The target was a bacterial type VI secretion protein, or possibly one domain of it: MPGMLIQQGAVVMCGHGAPAMPTVPNPSVTLMGMPSCTLAAPWSVAGCPAAAALMPPCVTATWMVGTMRVTSFGQPLLVQSGVSVAIPSGLPLLPVVTQVRVSAM

The starting minibinder had this sequence: STLKEKIRSLLKEMKKEAKKNKGLDLKMSAKVKKDPKDPRLIVYLDPEDEDAAEYISKLEDNLKDGFADDIEDEFGSAADKVIINITVRDPDSS

Predicted complex (target, then binder):
């Protein structure tokens, strides 16, 4: 299923509503003025509220599935329909707002 | 520059192939940025639809594999720092 590509600056939240950011954006592909992201780099989650509720928080996250037909340096790009998992919570990241012009499978 | 002209020839052939094989009017242009602090070889790609996005990988591969010597000739000592960049944007988003 195609979906919008995720760029640096997209609004991405953990399963508990905390913001997530890529640790290493991809400078080789720019989407609507912002670097793209690939599967190669983990994401970090800032201030996940689950820890205050004594539940496993979202601290880092990895993407397991990205684009199927597009790569940069051999790595799939991140896409709104992709699959991610946060650690230690086990919950996915939720892309809430992305750029709206560039989609891919 | 000679590099820019060679890239334009590549883009012309890719546009021709995309139109012939997919009926896609692929809009692309190239820029050579020689700023020694941020040297770049940039190809602009109009995000007309998801088929256009699939050309990102093809552009990246063609530029990396085919232009290494030309990049060294154009950028000299800065060649190791050159970022090959595919910028996907609306052409009217000034």
């Amino acid at each position: 299923m195609p979906g919008m590509l995720i760029q640096q600056g997209a609004v991405v939240m953990c399963g508990h509503g905390a913001p997530a950011m890529p640790t290493v954006p991809n400078p080789s592909v720019t989407l609507m003025g912002m670097p793209s992201c690939t599967l190669a780099a983990p994401w970090s989650v800032a201030g996940c509220p689950a820890a205050a509720a004594l539940m496993p928080p979202c601290v880092t996250a990895t993407w397991m599935v990205g684009t199927m037909r597009v790569t940069s340096f051999g790595q799939p790009l991140l896409v709104q329909s992709g699959v991610s998992v946060a650690i230690p919570s086990g919950l996915p990241l939720l892309p809430v707002v992305t750029q709206v012009r560039v989609s891919a499978m | 520059s000679t590099l820019k002209e060679k890239i334009r020839s590549l883009l012309k052939e890719m546009k021709k192939e995309a139109k012939k094989n997919k009926g896609l009017d692929l809009k692309m242009s190239a820029k050579v940025k020689k700023d020694p602090k941020d040297p770049r070889l940039i190809v602009y790609l109009d995000p007309e639809d998801e088929d256009a996005a699939e050309y990102i990988s093809k552009l990246e591969d063609n530029l990396k594999d085919g232009f290494a010597d030309d990049i060294e000739d154009e950028f000299g000592s800065a060649a190791d720092k050159v970022i090959i960049n595919i910028t996907v944007r609306d052409p009217d988003s000034s």

Every structure here was modelled, and every effect on binding was predicted from those models rather than measured.

The first design took the starting binder as its template and put leucine in place of Ser57, asparagine in place of Glu60 and valine in place of Lys64, all on the second helix. Ser57 had hydrogen-bonded to the target's Thr71 backbone, Glu60 to its Ser72 and Phe73 backbone, and Lys64 had rested against Phe73. These substitutions were expected to weaken the complex greatly. No reliable binding arrangement emerged, perhaps because three neighbouring contacts were disturbed at once.

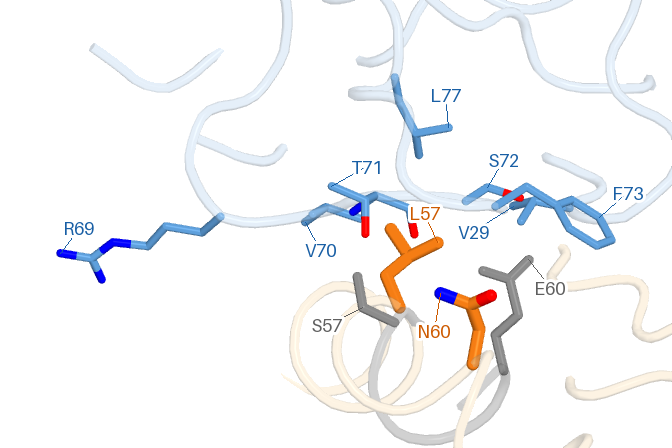
Asparagine in place of Glu60 and leucine in place of Ser57, overlaid on the template's pose near target Thr71, Ser72 and Phe73, with old side chains gray, new ones orange and target residues blue. Only one of the repeated predictions is pictured each time, with dashes for its possible hydrogen bonds; the text goes by what most predictions agree on, which may be fewer bonds.

From the same template came phenylalanine in place of Ala53, tyrosine in place of Glu60 and glutamine in place of Ile86. Ala53 had grazed the target's Val70 and Val102 through Ala104, Glu60 had bonded to Ser72 and Phe73, and Ile86, on the binder's third strand, had paired its backbone with target Ser28 and Thr30. My guess from the modelling was that binding became much weaker. The binder could not be placed with confidence, and two new aromatic rings may have crowded the helix off the target.

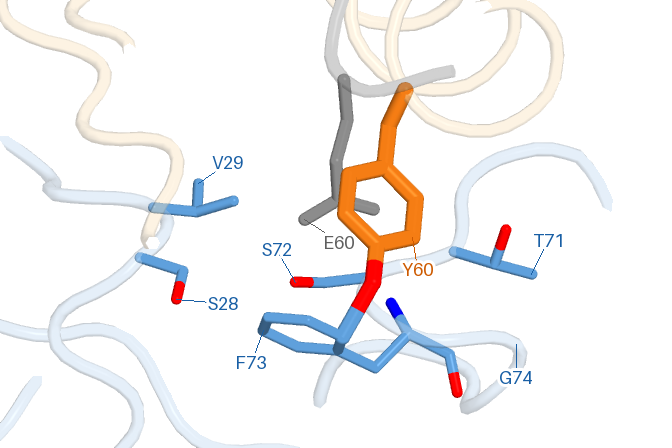
Tyrosine in place of Glu60, beside target Ser28, Ser72 and Phe73.

Next came glutamine in place of Ile83, on the third strand, and leucine in place of Asp90, in the loop beyond it. Ile83 had leaned on the target's Pro27, and Asp90 had formed a salt bridge with its Arg101. According to the structural model, binding decreased sharply. Gln83 found no steady partner, while Leu90 still lay against Arg101 but had no charge to offer it. The binder's Pro47 also lost Arg101, its Asn85 lost a hydrogen bond to target Thr30, and its Thr87 stopped packing there, suggesting that changes at the two ends had loosened the strand between them.

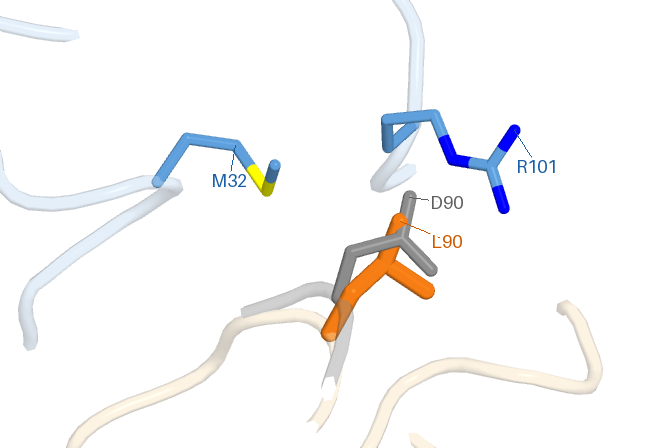
Leucine in place of Asp90, with target Met32 and Arg101.

The fourth design carried aspartate in place of Lys64, which had touched the target's Phe73, and tyrosine in place of Ile86, the backbone partner of target Ser28 and Thr30. The pair was a large predicted loss for binding, and the model gave no trustworthy placement. Aspartate lacks the long carbon chain that lysine can lay against a ring, and tyrosine may have been too bulky beside the paired backbones.

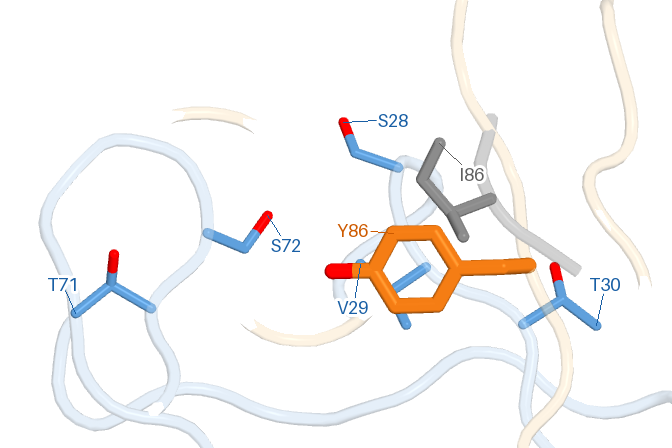
Tyrosine in place of Ile86, overlaid on the template's pose near target Ser28, Val29 and Thr30.

The fifth put methionine in place of Ala53, threonine in place of Glu54 and aspartate in place of Glu60. Along the helix, these residues had respectively brushed the target's Val70, made a salt bridge with its Arg69, and bonded to its Ser72 and Phe73. When the substitutions were introduced, the modelled complex was far weaker. Its geometry was uncertain, but threonine could not have kept the salt bridge, and aspartate, one carbon shorter than glutamate, may have fallen short of Ser72.

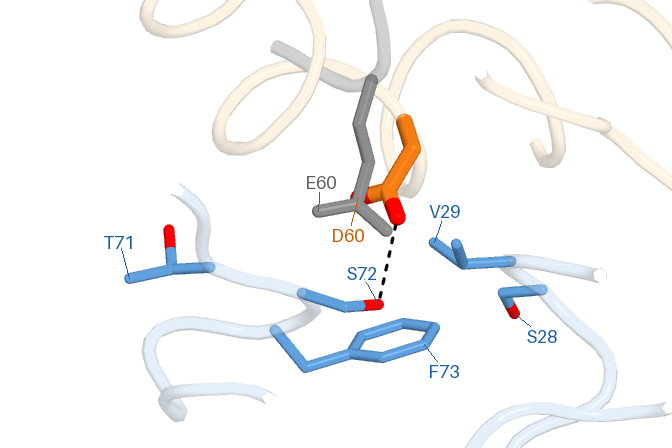
Aspartate in place of Glu60, near target Ser72 and Phe73.

Still on the original template, the sixth design had aspartate in place of Glu50, alanine in place of Lys64 and aspartate in place of Asn85. Glu50, on the helix, had only skimmed the target's Pro2 and Ser103. Lys64 had met target Phe73, and Asn85 had hydrogen-bonded from the strand to the Pro27 backbone and Thr30. This combination was expected to weaken the complex severely. No dependable structure resulted, though alanine probably could not reach Phe73, and a charged aspartate cannot donate hydrogen bonds as asparagine does.

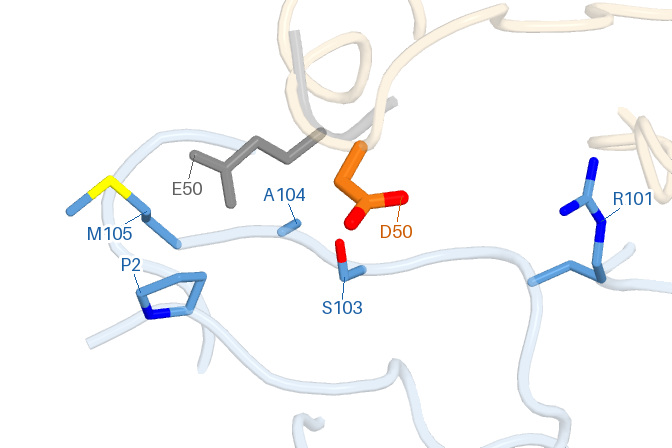
Aspartate in place of Glu50, overlaid on the template's pose near target Pro2 and Ser103.

The seventh combined serine in place of Glu50, methionine in place of Glu54 and leucine in place of Ser57. Glu50 had been peripheral, whereas Glu54 had paired with the target's Arg69 and Ser57 with its Thr71 backbone. My guess, going by the prediction, was that these weakened binding considerably. The model settled on no clear arrangement. Two polar contacts had been traded for greasy side chains, which plausibly left their target partners unsatisfied.

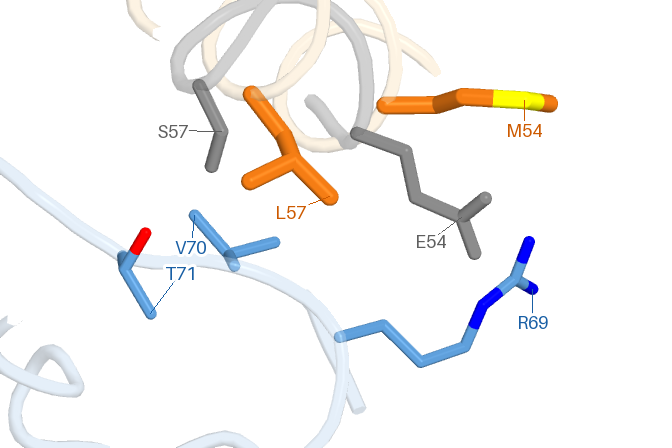
Leucine in place of Ser57 and methionine in place of Glu54, with target Arg69, Val70 and Thr71.

Then came glutamine in place of Glu54, the partner of target Arg69, and valine in place of Ile56, which had nestled against the target's Val29 and Val70. According to the structural model, binding fell steeply, and the binder's position was left in doubt. One substitution removed a charge and the other a single carbon from a hydrophobic contact. Either could have been responsible.

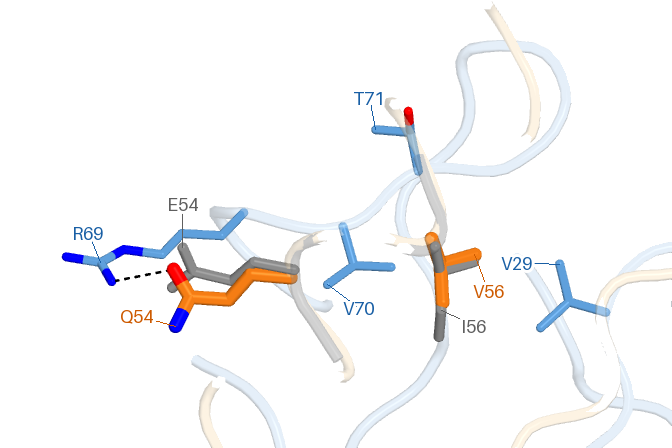
Valine in place of Ile56 and glutamine in place of Glu54, with target Val29, Arg69 and Val70.

The ninth design used threonine in place of Ala53, which had sat lightly against target Val70 and Val102 through Ala104, and aspartate in place of Glu60, the partner of target Ser72 and Phe73. This was computed to be a heavy loss for binding. With no convincing complex to inspect, I could only suspect the shortened reach at position 60, or threonine's branched side chain, which tends to suit helices poorly.

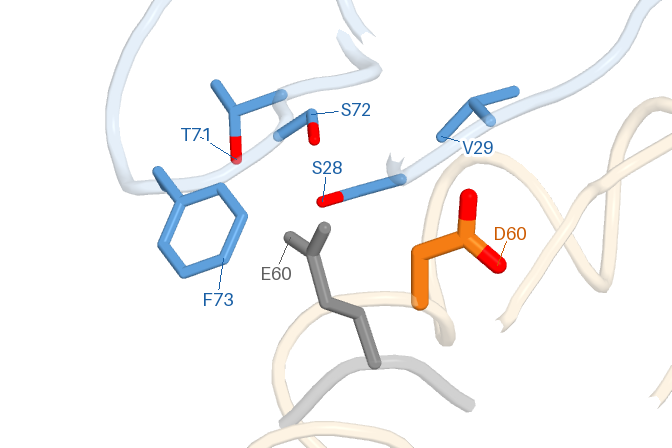
Aspartate in place of Glu60, overlaid on the template's pose near target Ser28, Ser72 and Phe73.

The tenth placed lysine in place of Glu54 and isoleucine in place of Arg89. Glu54 had bridged to the target's Arg69, while Arg89, in a loop, had made only glancing contact with its Met32. With both introduced, the predicted complex was much weaker. Lys54 merely grazed target Val70, Ile89 made no lasting contact, and the binder's Pro47 came away from Arg101. The likeliest cause was a positive charge where an acid had complemented Arg69.

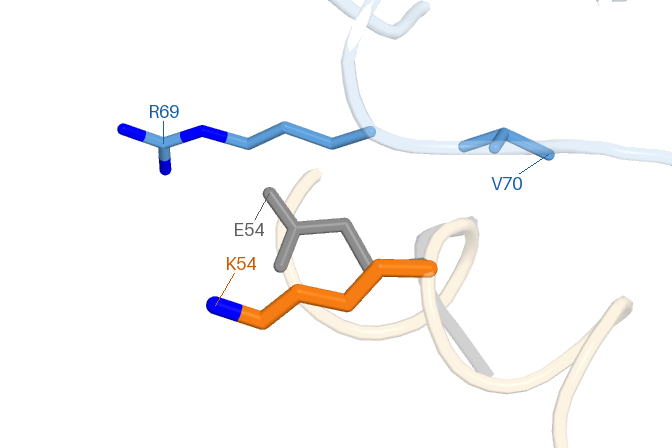
Lysine in place of Glu54, beside target Arg69 and Val70.

The eleventh brought valine in place of Arg40, methionine in place of Ile86 and threonine in place of Val88. Arg40, on the second strand, had just reached the target's Pro27. Ile86 had paired backbones with target Ser28 and Thr30, and Val88 with Thr30 and Met32, while also packing against Leu31 and Val102. The set was expected to weaken the complex greatly. The new contacts could not be established, but threonine, though shaped like valine, would have brought a hydroxyl into a hydrophobic patch.

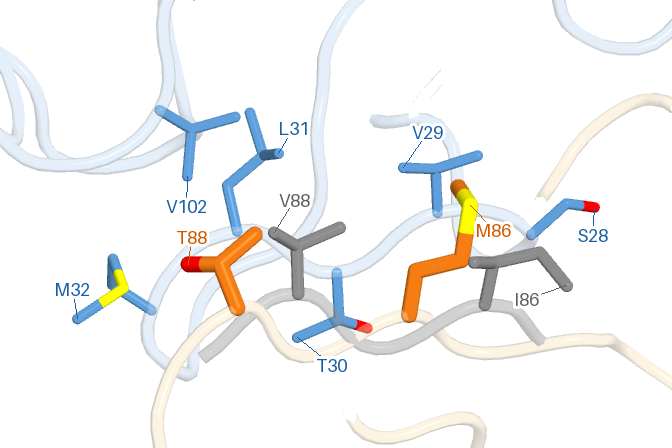
Threonine in place of Val88 and methionine in place of Ile86, overlaid on the template's pose near target Thr30, Leu31 and Val102.

The twelfth had tyrosine in place of Ile84, a strand residue that had brushed the target's Ser28, and arginine in place of Asp90, the salt-bridge partner of its Arg101. My guess from the model was that binding suffered badly. No placement was credible, and repulsion between binder Arg90 and target Arg101 was one possible reason, although the tyrosine's bulk could have contributed.

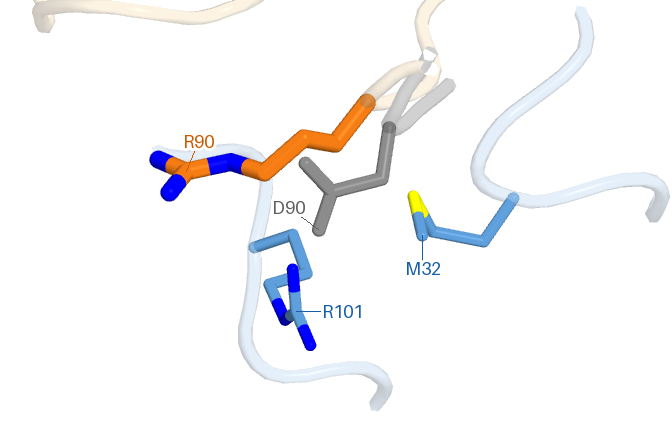
Arginine in place of Asp90, with target Met32 and Arg101.

The thirteenth put aspartate in place of Glu54, glutamine in place of Glu60 and valine in place of Ile86. The old residues had engaged, in turn, the target's Arg69, its Ser72 and Phe73, and the backbone of its Ser28 and Thr30. According to the structural model, binding increased, and this design became the template. Asp54 kept the salt bridge with less packing, and Val86 kept the backbone pairing. Gln60 retained glutamate's hydrogen bonds, added one to the target's Ser28 backbone and packed against Phe73. The binder's Ile84 also reached Phe73, though its Pro47 lost Val102. Glutamine has glutamate's length but can donate hydrogen bonds, which may have let it tie two target loops together. Still, the three substitutions had to share the credit.

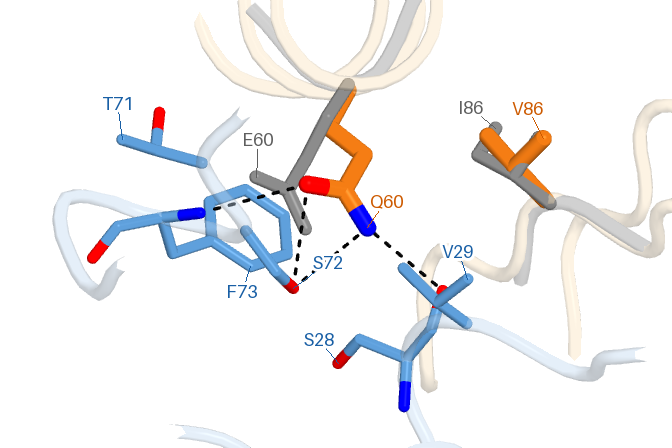
Glutamine in place of Glu60 and valine in place of Ile86, with target Ser28, Ser72 and Phe73.

On this new template, the next design tried glutamate in place of Asp51, a helix residue without a steady target partner, and glutamate in place of Gln60, which had linked target Ser28, Ser72 and Phe73. The pair was a large predicted loss for binding, with no secure position for the binder. Losing the amide seemed the natural explanation, but the starting binder had docked with Glu60, so Glu51 or the altered surroundings may also have mattered.

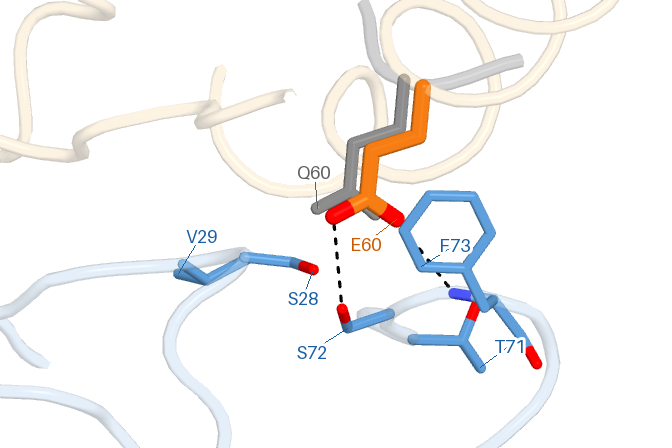
Glutamate in place of Gln60, near target Ser28, Ser72 and Phe73.

The same template then received glutamate in place of Asp54, which had bridged to the target's Arg69, and lysine in place of the binder's Asp73, a helix residue with no consistent target contact. When these were introduced, the modelled complex was tighter, and both were carried into the template. Glu54 kept the salt bridge and regained packing against Arg69, probably through its extra carbon. Lys73 stayed clear of the target, so contacts did not explain any part it played.

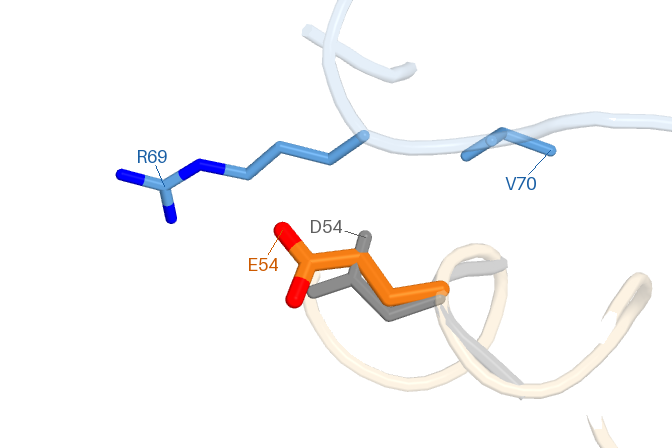
Glutamate in place of Asp54, beside target Arg69 and Val70.

The sixteenth design had valine in place of the binder's Ala30, glutamate in place of Gln60 and glutamine in place of Asn85. Ala30, on the first strand, had made no steady contact, Gln60 had linked target Ser28, Ser72 and Phe73, and Asn85 had engaged target Pro27, Ser28 and Thr30. These substitutions were expected to weaken the complex greatly, so the template stood. Val30 remained uninvolved, Glu60 lost the Ser28 bond and the packing against Phe73, and Gln85 only rested on Thr30. The binder's Thr87 gained a hydrogen bond to Thr30, but its Pro47, Ile83 and Ile84 all lost their packing. Both the amide at position 60 and the shorter side chain at 85 may have helped seat the strand.

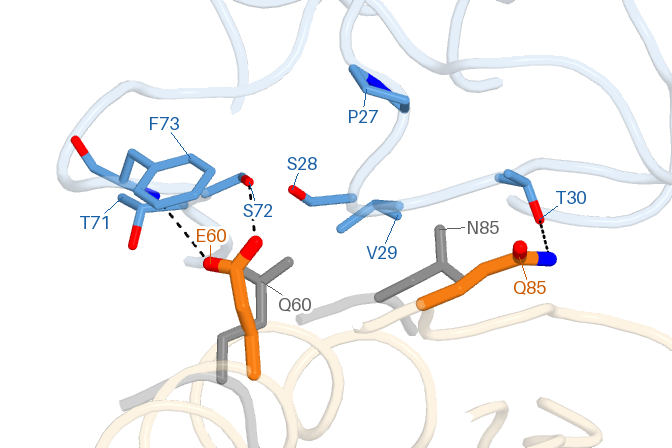
Glutamate in place of Gln60 and glutamine in place of Asn85, with target Pro27, Ser28, Thr30, Ser72 and Phe73.

The best design by prediction was therefore the fifteenth, which had a confidently modelled interface and differed from the start by glutamine in place of Glu60, lysine in place of Asp73 and valine in place of Ile86: STLKEKIRSLLKEMKKEAKKNKGLDLKMSAKVKKDPKDPRLIVYLDPEDEDAAEYISKLQDNLKDGFADDIEKEFGSAADKVIINVTVRDPDSS

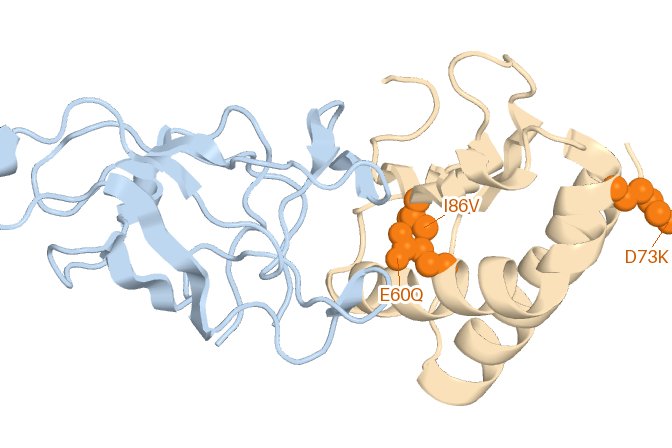
The whole final complex, with the target pale blue, the binder pale orange and the side chains that differ from the start as orange spheres.

What the predictions favored was a binder strand paired with the target's backbone from Ser28 to Met32, and a helix lying along Arg69 to Phe73. On the strand, that meant compact, branched hydrophobic residues at 86 and 88, isoleucines at 83 and 84 against target Pro27 and Phe73, and a hydrogen-bonding asparagine at 85. On the helix, it meant glutamine at 60, isoleucine at 56 against target Val29 and Val70, and a long side chain at 64 against Phe73. Acids at binder positions 54 and 90 answered the target's Arg69 and Arg101.

The predictions went against designs that removed either acid, shortened residue 60 or made it aromatic, enlarged Ala53 or Ser57, or put bulky or polar side chains at 86 or 88. Because every design changed several residues together, each of these preferences remained an inference.